# Substitutions in an antibody against an L7Ae-like protein

The target is the ribosome-associated L7Ae-like protein from Bacillota. Its site combines helical surfaces with a strand and neighbouring loops.

Target sequence: MVERLKSAKKKTVGTKQTIKAVEKGEAKVVFIARDAEKHIVAPLEKLCSERSIEVVYIDSMKQLGEICGIEVGAASAAIL

Starting antibody Fv: VH: QITLKESGPTLVKPTQTLTLTCTVSGFSLTRYNIHWIRQPPGKALEWLGVIWRDGDKDYNAAFMSRLTITKDNSKNQVVLTMNNMDPVDTATYYCARTFHIDDTADYWGQGTLVTVSS VL: DIQMTQSPSSLSASVGDRVTITCKASQDIYYMLAWYQQKPGKAPKLLIYDAISRRTGVPDRFSGSGYGTDFTFTISSLQPEDIATYFCQQDFSKPWTFGQGTKLEIK

Folding the sequences together gives this model.
Amino acid sequence: MVERLKSAKKKTVGTKQTIKAVEKGEAKVVFIARDAEKHIVAPLEKLCSERSIEVVYIDSMKQLGEICGIEVGAASAAIL
Amino acid sequence: QITLKESGPTLVKPTQTLTLTCTVSGFSLTRYNIHWIRQPPGKALEWLGVIWRDGDKDYNAAFMSRLTITKDNSKNQVVLTMNNMDPVDTATYYCARTFHIDDTADYWGQGTLVTVSS
Amino acid sequence: DIQMTQSPSSLSASVGDRVTITCKASQDIYYMLAWYQQKPGKAPKLLIYDAISRRTGVPDRFSGSGYGTDFTFTISSLQPEDIATYFCQQDFSKPWTFGQGTKLEIK
């Protein structure tokens, strides 16, 4: 699943963009960092559960940022 | 040190075109988005638009017919152009940044007051 | 556009008082709300982002709470330097929209 995110041409990076994509019904798989701040990611987790969207957990924000090819950590991301 | 600074004319006549430049320092326009926001005297702030780090743009529908935002990454400059100015457009104009994956405007320019009158 | 309704519009309080300002969004914006301080003739200064997160360097007497449509900004013990206008902003959808502000004065 990680390799799909790394190579995905259409994705979101960051929790605000990911929540918006799930709201629009555009997200196929959501990725969440285990060390992310709970008040930021809890709404996304709830929304994914309500919409039956697969969630994949990544060990850290640093790792998720690296997978997404950005210079900072990311709390969440999605494949569109 | 992170700075944004708005520059341009402080007085514009009705029907003229306003051009403002936001000059940035301490960060790269390839990693940050730049928003334009204005504040009419004594009124709430109004979001005008954004130029994303990749050069794509989004404008407030209320202004989009007369608004253009462009940038030059190598010059650290973002330019706002607003056509057909009217006295109701009198405001302080700000630029502000957000990180490319974020919508938190953590740094703002000092603003420049633009007065539109005959 | 999402309307942000802020109350009160003005407030007068004494040093040491607890100050509370509210902001209501016309639709669910989740946690995507910021609070700013603006002193006369100055740019807005970000204090709180994502409803509850304090920006680095902001004194801990400033706090935010709320989720969804109803948000609160609190100054736990008012200081003389806190004279300013305070306003909320949603970043859930474009255009960004701002509360009309609360002018805070010291008695």

The target's helices present Lys16, Lys20, Glu23 and His39 alongside nonpolar Ile19, Ile40 and Pro43. The strand supplies Val13, and a loop carries Ile70, Glu71 and Val72.

Numbering is sequential along each chain. Antibody residues are marked heavy-chain or light-chain, and the others belong to the target. Each variant is compared with the template, the best design so far. All structures, gains, losses and ties are computational estimates rather than measurements.

## The light-chain loops at the helices

Heavy-chain His100 in CDR-H3 touches Ile70 and hydrogen-bonds to Glu71, while light-chain Tyr31 in CDR-L1 covers Lys16, Ile19, Ile40 and Pro43. What follows from His100→Phe with Tyr31→Phe?

Prediction: Predicted affinity rises, and this variant becomes the template. Heavy-chain Phe100 keeps only the Ile70 contact, and light-chain Phe31 trades Pro43 for Thr15. Less polar rings may suit these largely hydrophobic surfaces, though either substitution could be responsible.

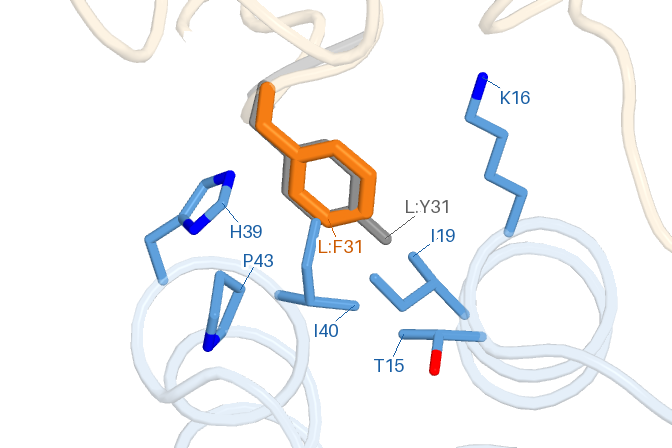
Light-chain Tyr31→Phe, old side chain gray and new orange, with target residues including Lys16, Ile19 and Ile40 in blue. The close-ups each come from a single predicted structure, whose polar contacts are dashed; the discussion ignores those that don't recur across predictions.

In CDR-L3, light-chain Asp91 forms a salt bridge with Lys16, and light-chain Phe92 makes a backbone hydrogen bond with Lys20. How do Asp91→Tyr and Phe92→Tyr fare?

Prediction: This is a predicted loss. Light-chain Tyr92 adds a hydrogen bond to Glu23, but the salt bridge disappears and light-chain Phe31 leaves Lys16 and Ile19. A ring replacing the small acid probably disturbs the fit around Lys16.

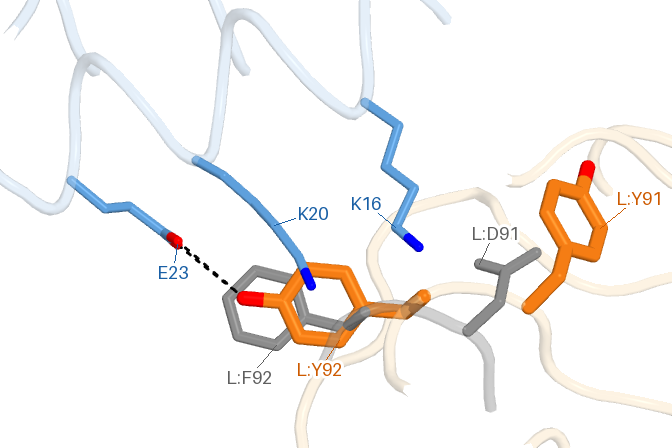
Light-chain Asp91→Tyr and Phe92→Tyr with target Lys16, Lys20 and Glu23.

Light-chain Met32 in CDR-L1 rests against Lys16 and Ile19. What if Met32→Lys accompanies light-chain Phe92→Tyr, beside Lys20?

Prediction: Predicted affinity falls sharply. No reliable pose emerges, but a positive charge beside Lys16 and nonpolar Ile19 is plausibly unfavorable.

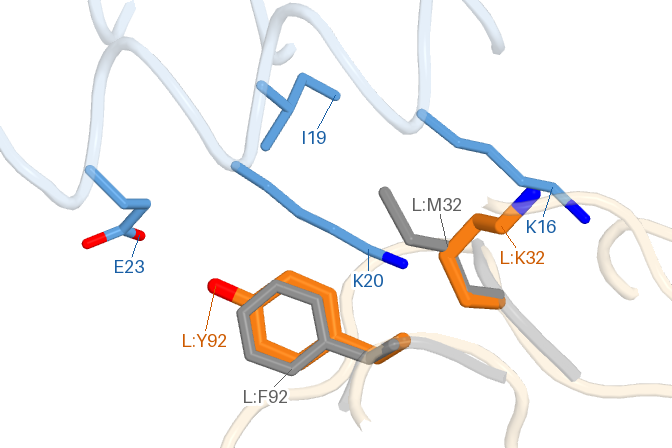
Light-chain Met32→Lys and Phe92→Tyr, overlaid on the template's pose, with target Lys16, Ile19, Lys20 and Glu23.

At those same light-chain positions, what about Met32→Tyr and Phe92→Asp?

Prediction: The variant is expected to be a much weaker binder. Its placement is uncertain; the ring may crowd Lys16, or the acid may repel Glu23.

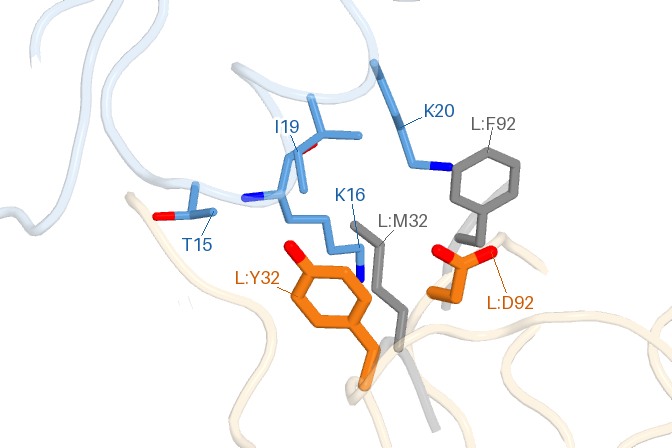
Light-chain Met32→Tyr and Phe92→Asp near target Lys16, Ile19 and Lys20.

Heavy-chain Ala105 in CDR-H3 has no persistent target contact. What does Ala105→Met do alongside light-chain Phe92→Tyr, at the Lys20 contact?

Prediction: A predicted gain makes this the template. Light-chain Tyr92 keeps the backbone bond, lies against Lys20 and Glu23, and hydrogen-bonds to Glu23. Its added hydroxyl is a plausible cause, although heavy-chain Met105, still off the target, could help indirectly. The earlier losses involving this tyrosine likely came from its partner substitutions.

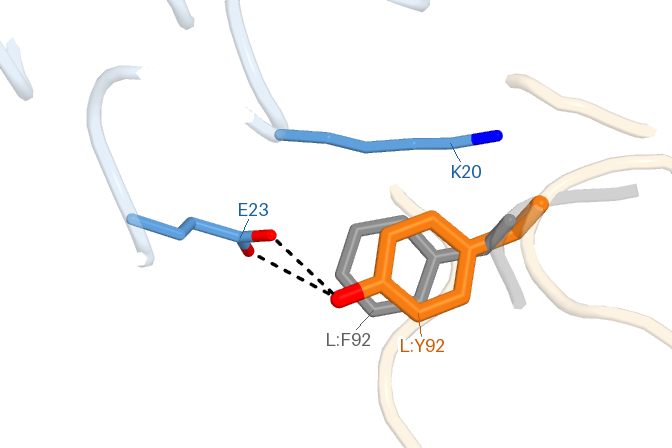
Light-chain Phe92→Tyr with target Lys20 and Glu23.

## Around Lys16 and Val13

Heavy-chain Asp102 in CDR-H3 and light-chain Asp91 both form salt bridges with Lys16. What is the effect of Asp102→Ala with Asp91→Glu?

Prediction: The predicted loss is large. Light-chain Glu91 retains its bridge but loses its packing, and heavy-chain Ala102 has no lasting contact. CDR-H3 also lets go of Val13 and Lys20. The longer acid may fit poorly, or the alanine may unsettle its loop.

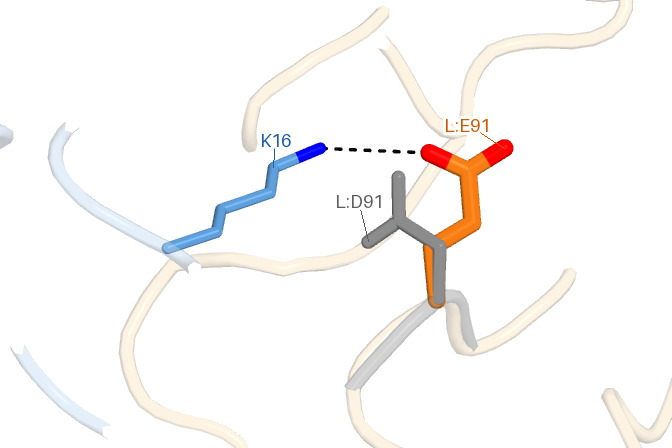
Light-chain Asp91→Glu beside target Lys16.

Heavy-chain Ile101 in CDR-H3 touches Val13, while light-chain Tyr92 engages Lys20 and Glu23. How do Ile101→Leu and Tyr92→Asn compare?

Prediction: Predicted affinity falls steeply. The leucine still reaches Val13, but the asparagine keeps only the backbone bond to Lys20. Losing the ring's packing and its Glu23 bond seems the likelier cause.

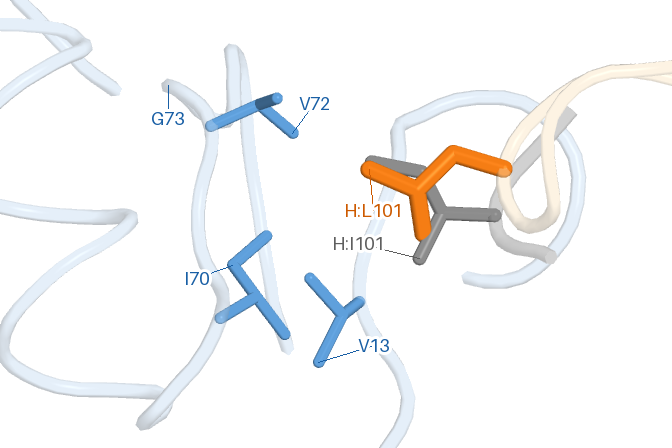
Heavy-chain Ile101→Leu with target Val13, Ile70 and Val72.

Light-chain Phe31 covers the Ile19 and Ile40 patch. Light-chain Asp50 in CDR-L2 pairs with Lys16, touches Ile40 and makes a backbone hydrogen bond with His39. What happens with Phe31→His and Asp50→Gln?

Prediction: A far weaker binder is expected. Without a dependable pose the cause is unclear, but histidine may be too polar and glutamine too long.

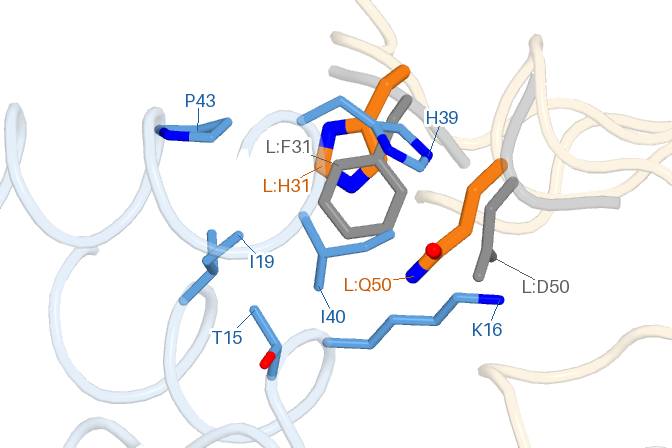
Light-chain Phe31→His and Asp50→Gln, overlaid on the template's pose, with target Lys16, Ile19, His39 and Ile40.

Heavy-chain Trp52 in CDR-H2 makes no consistent contact, and heavy-chain Thr104 in CDR-H3 hydrogen-bonds to Lys16. Where do Trp52→Glu and Thr104→Leu lead?

Prediction: Predicted affinity rises, and both substitutions enter the template. The glutamate stays off the target, and the leucine only grazes Lys16. Heavy-chain Asp103 now leans on Lys16, but CDR-H3 loses its salt bridges to Lys16 and Lys20. These contacts do not explain the gain.

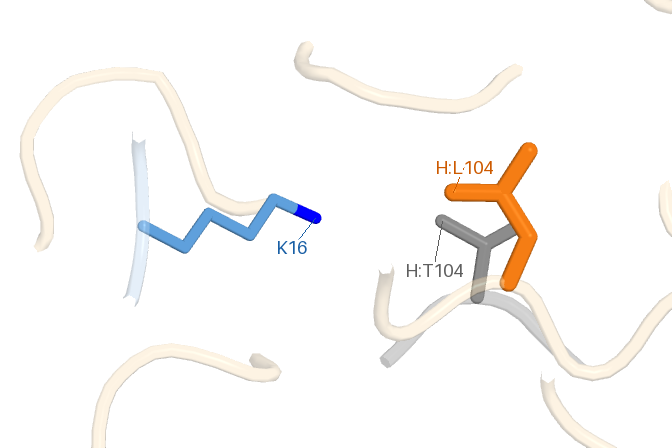
Heavy-chain Thr104→Leu beside target Lys16.

## The His39 helix and the Glu71 loop

In CDR-L2, light-chain Ile52 rests on His39, and light-chain Ser53 brushes Glu37 and His39. What comes of Ile52→Leu with Ser53→Gly?

Prediction: Predicted affinity is about level, so the template stays. Leucine preserves the His39 contact, while glycine makes none, suggesting that the serine contributes little.

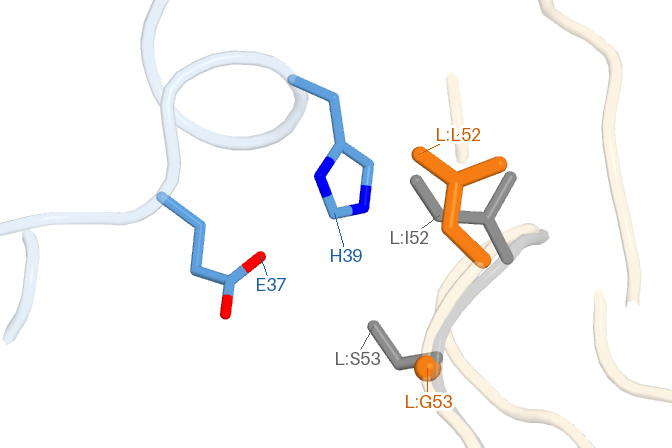
Light-chain Ile52→Leu and Ser53→Gly with target Glu37 and His39.

Heavy-chain Ile101 now touches Val13, Ile70 and Val72. What if Ile101→Tyr joins light-chain Asp50→Ser, beside Lys16, His39 and Ile40?

Prediction: A large predicted loss results. Tyrosine additionally reaches Gly14 and Ala74, but serine keeps only the His39 backbone bond, and CDR-L1 loses packing on Ile19. The bulky ring may displace the antibody, or serine may be too small to cover Ile40.

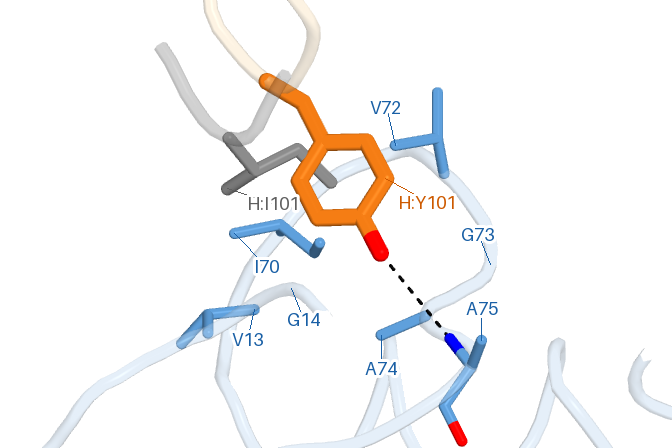
Heavy-chain Ile101→Tyr with target Val13, Gly14, Ile70, Val72 and Ala74.

Light-chain Phe31 spans Lys16, Ile19, Ile40 and Pro43, and light-chain Ile52 meets His39. How do Phe31→Met and Ile52→Asn perform?

Prediction: Predicted affinity falls a long way, with no trustworthy pose. Flexible methionine may be a poor replacement for a flat ring, and asparagine offers His39 less nonpolar surface.

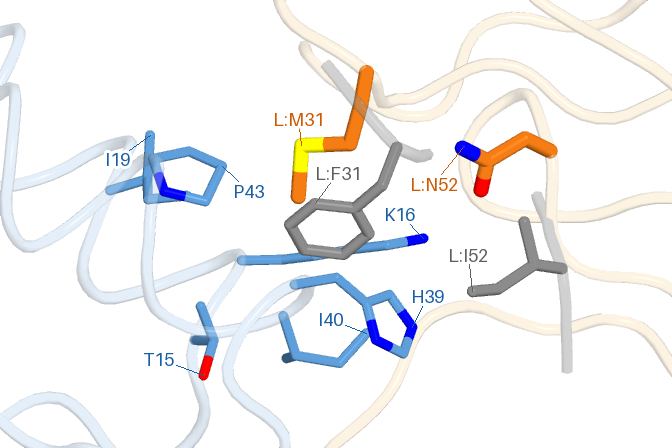
Light-chain Phe31→Met and Ile52→Asn near target Ile19, His39 and Ile40.

Heavy-chain Arg31 in CDR-H1 forms a salt bridge with Glu71. Light-chain Tyr30 in CDR-L1 touches Ile19 and Pro43 and hydrogen-bonds to Glu23. What do Arg31→Phe and Tyr30→Trp bring?

Prediction: The variant is expected to be a weaker binder. Tryptophan keeps the tyrosine's contacts and adds Leu47, although light-chain Phe31 loses Pro43. Uncharged heavy-chain Phe31 cannot pair with Glu71, which may be the greater cost.

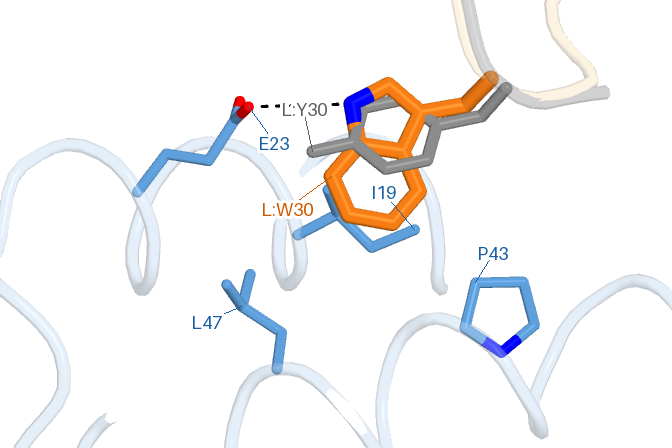
Light-chain Tyr30→Trp with target Ile19, Glu23, Pro43 and Leu47.

Light-chain Phe31 and light-chain Asp50 both contact Lys16 and Ile40. What follows from Phe31→Tyr with Asp50→Met?

Prediction: The predicted loss is severe. Both new residues touch Ile40 but neither holds Lys16, and the tyrosine also misses Ile19. A long nonpolar replacement for aspartate probably suits the lysine's surroundings poorly, and the added hydroxyl may contribute.

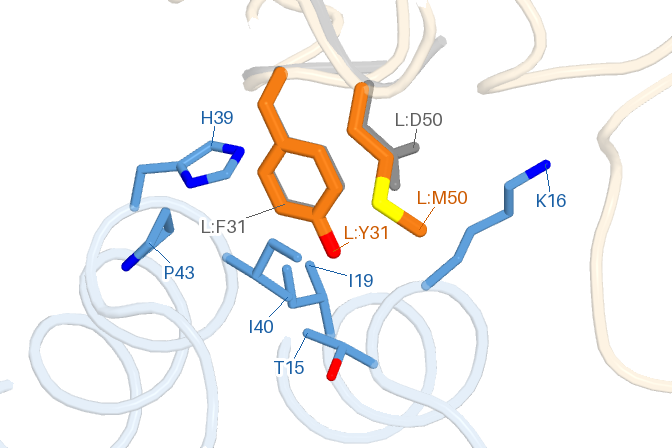
Light-chain Phe31→Tyr and Asp50→Met near target Lys16, Ile19 and Ile40.

Heavy-chain Phe99 in CDR-H3 lies against Val72. What happens when Phe99→Gly accompanies light-chain Asp50→Asn, at the Lys16 salt bridge?

Prediction: Predicted affinity hardly moves, and the template is retained. Glycine gives up Val72. Asparagine loses the bridge but keeps His39 and Ile40, while heavy-chain Asp103 pairs with Lys16 and heavy-chain Arg53 with Glu71. These pairings may compensate, and aspartate's shape may matter more here than its charge.

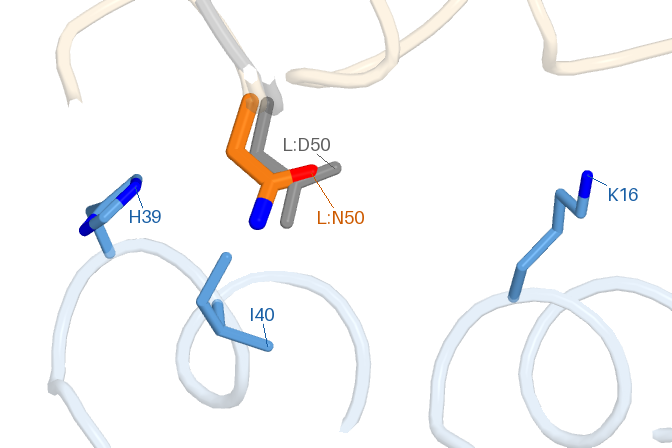
Light-chain Asp50→Asn with target Lys16, His39 and Ile40.

## The surface around Ile19

Light-chain Phe31 covers Ile19 and its neighbours, and light-chain Tyr92 bonds to Lys20 and Glu23. How do Phe31→Arg and Tyr92→Leu fare?

Prediction: Predicted affinity falls greatly. The pose shifts, with arginine pairing with Glu23, leucine touching Lys24, and light-chain Tyr30 losing Ile19 and its Glu23 bond. The new salt bridge apparently cannot replace the aromatic contacts.

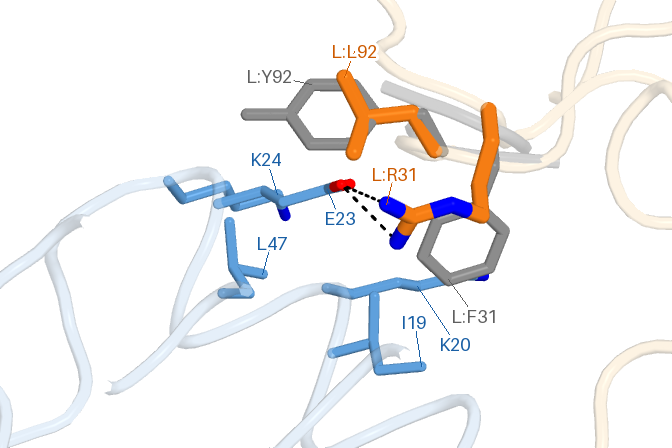
Light-chain Phe31→Arg and Tyr92→Leu, with the template overlaid on the new pose, near target Ile19, Glu23 and Lys24.

Heavy-chain Phe100 touches Ile70, and light-chain Met32 meets Lys16 and Ile19. What is the effect of Phe100→Gln with Met32→Gln?

Prediction: A much weaker binder is expected, and the complex cannot be placed reliably. Both substitutions put polar amides at hydrophobic contacts, so either could be responsible.

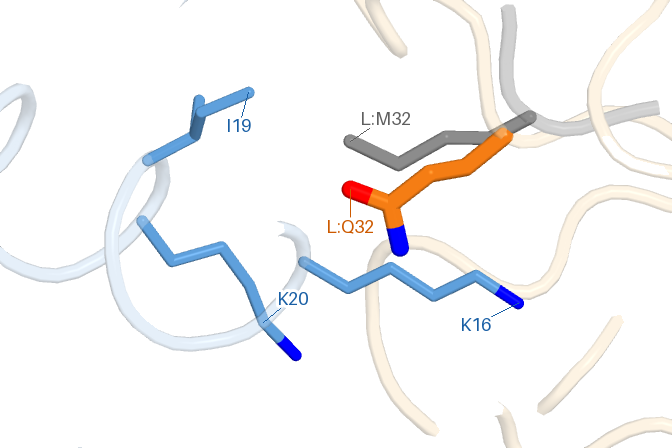
Light-chain Met32→Gln near target Lys16, Ile19 and Lys20.

## The whole interface

The best design carries heavy-chain Trp52→Glu, His100→Phe, Thr104→Leu and Ala105→Met, with light-chain Tyr31→Phe and Phe92→Tyr. Its interface is confidently modelled, and it is expected to be a far stronger binder than the starting antibody.

Final design: VH: QITLKESGPTLVKPTQTLTLTCTVSGFSLTRYNIHWIRQPPGKALEWLGVIERDGDKDYNAAFMSRLTITKDNSKNQVVLTMNNMDPVDTATYYCARTFFIDDLMDYWGQGTLVTVSS VL: DIQMTQSPSSLSASVGDRVTITCKASQDIYFMLAWYQQKPGKAPKLLIYDAISRRTGVPDRFSGSGYGTDFTFTISSLQPEDIATYFCQQDYSKPWTFGQGTKLEIK

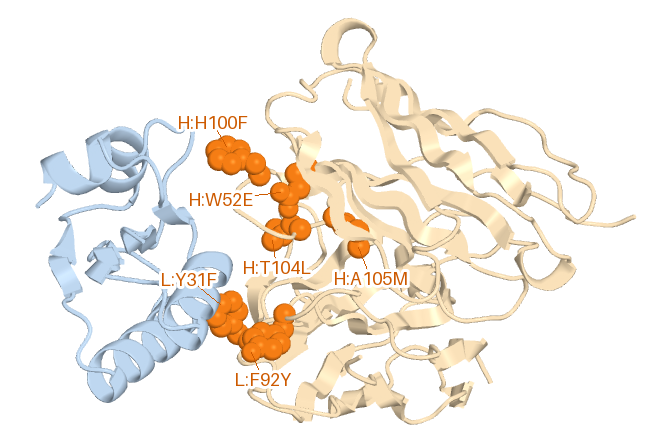
The final complex, target pale blue and antibody pale orange, with substituted side chains as orange spheres.

The predictions favor nonpolar packing around target Lys16 and Ile19, supplied by light-chain Phe31 and Met32, and hydrogen-bonding rings at light-chain positions 30 and 92 for Glu23. Beside Lys16, they favor compact side chains: aspartate at light-chain 91, and aspartate or possibly asparagine at light-chain 50. Hydrophobic heavy-chain Phe100 and Ile101 suit the target's Val13, Ile70 and Val72 patch, while heavy-chain Arg31 complements Glu71.

The predictions disfavor polar or charged replacements at light-chain 31 and 32, longer side chains at light-chain 50 and 91, and losing the ring at light-chain 92. Heavy-chain 99 and light-chain 53 appear more tolerant. Because the substitutions come in pairs, each preference for a single position remains an inference.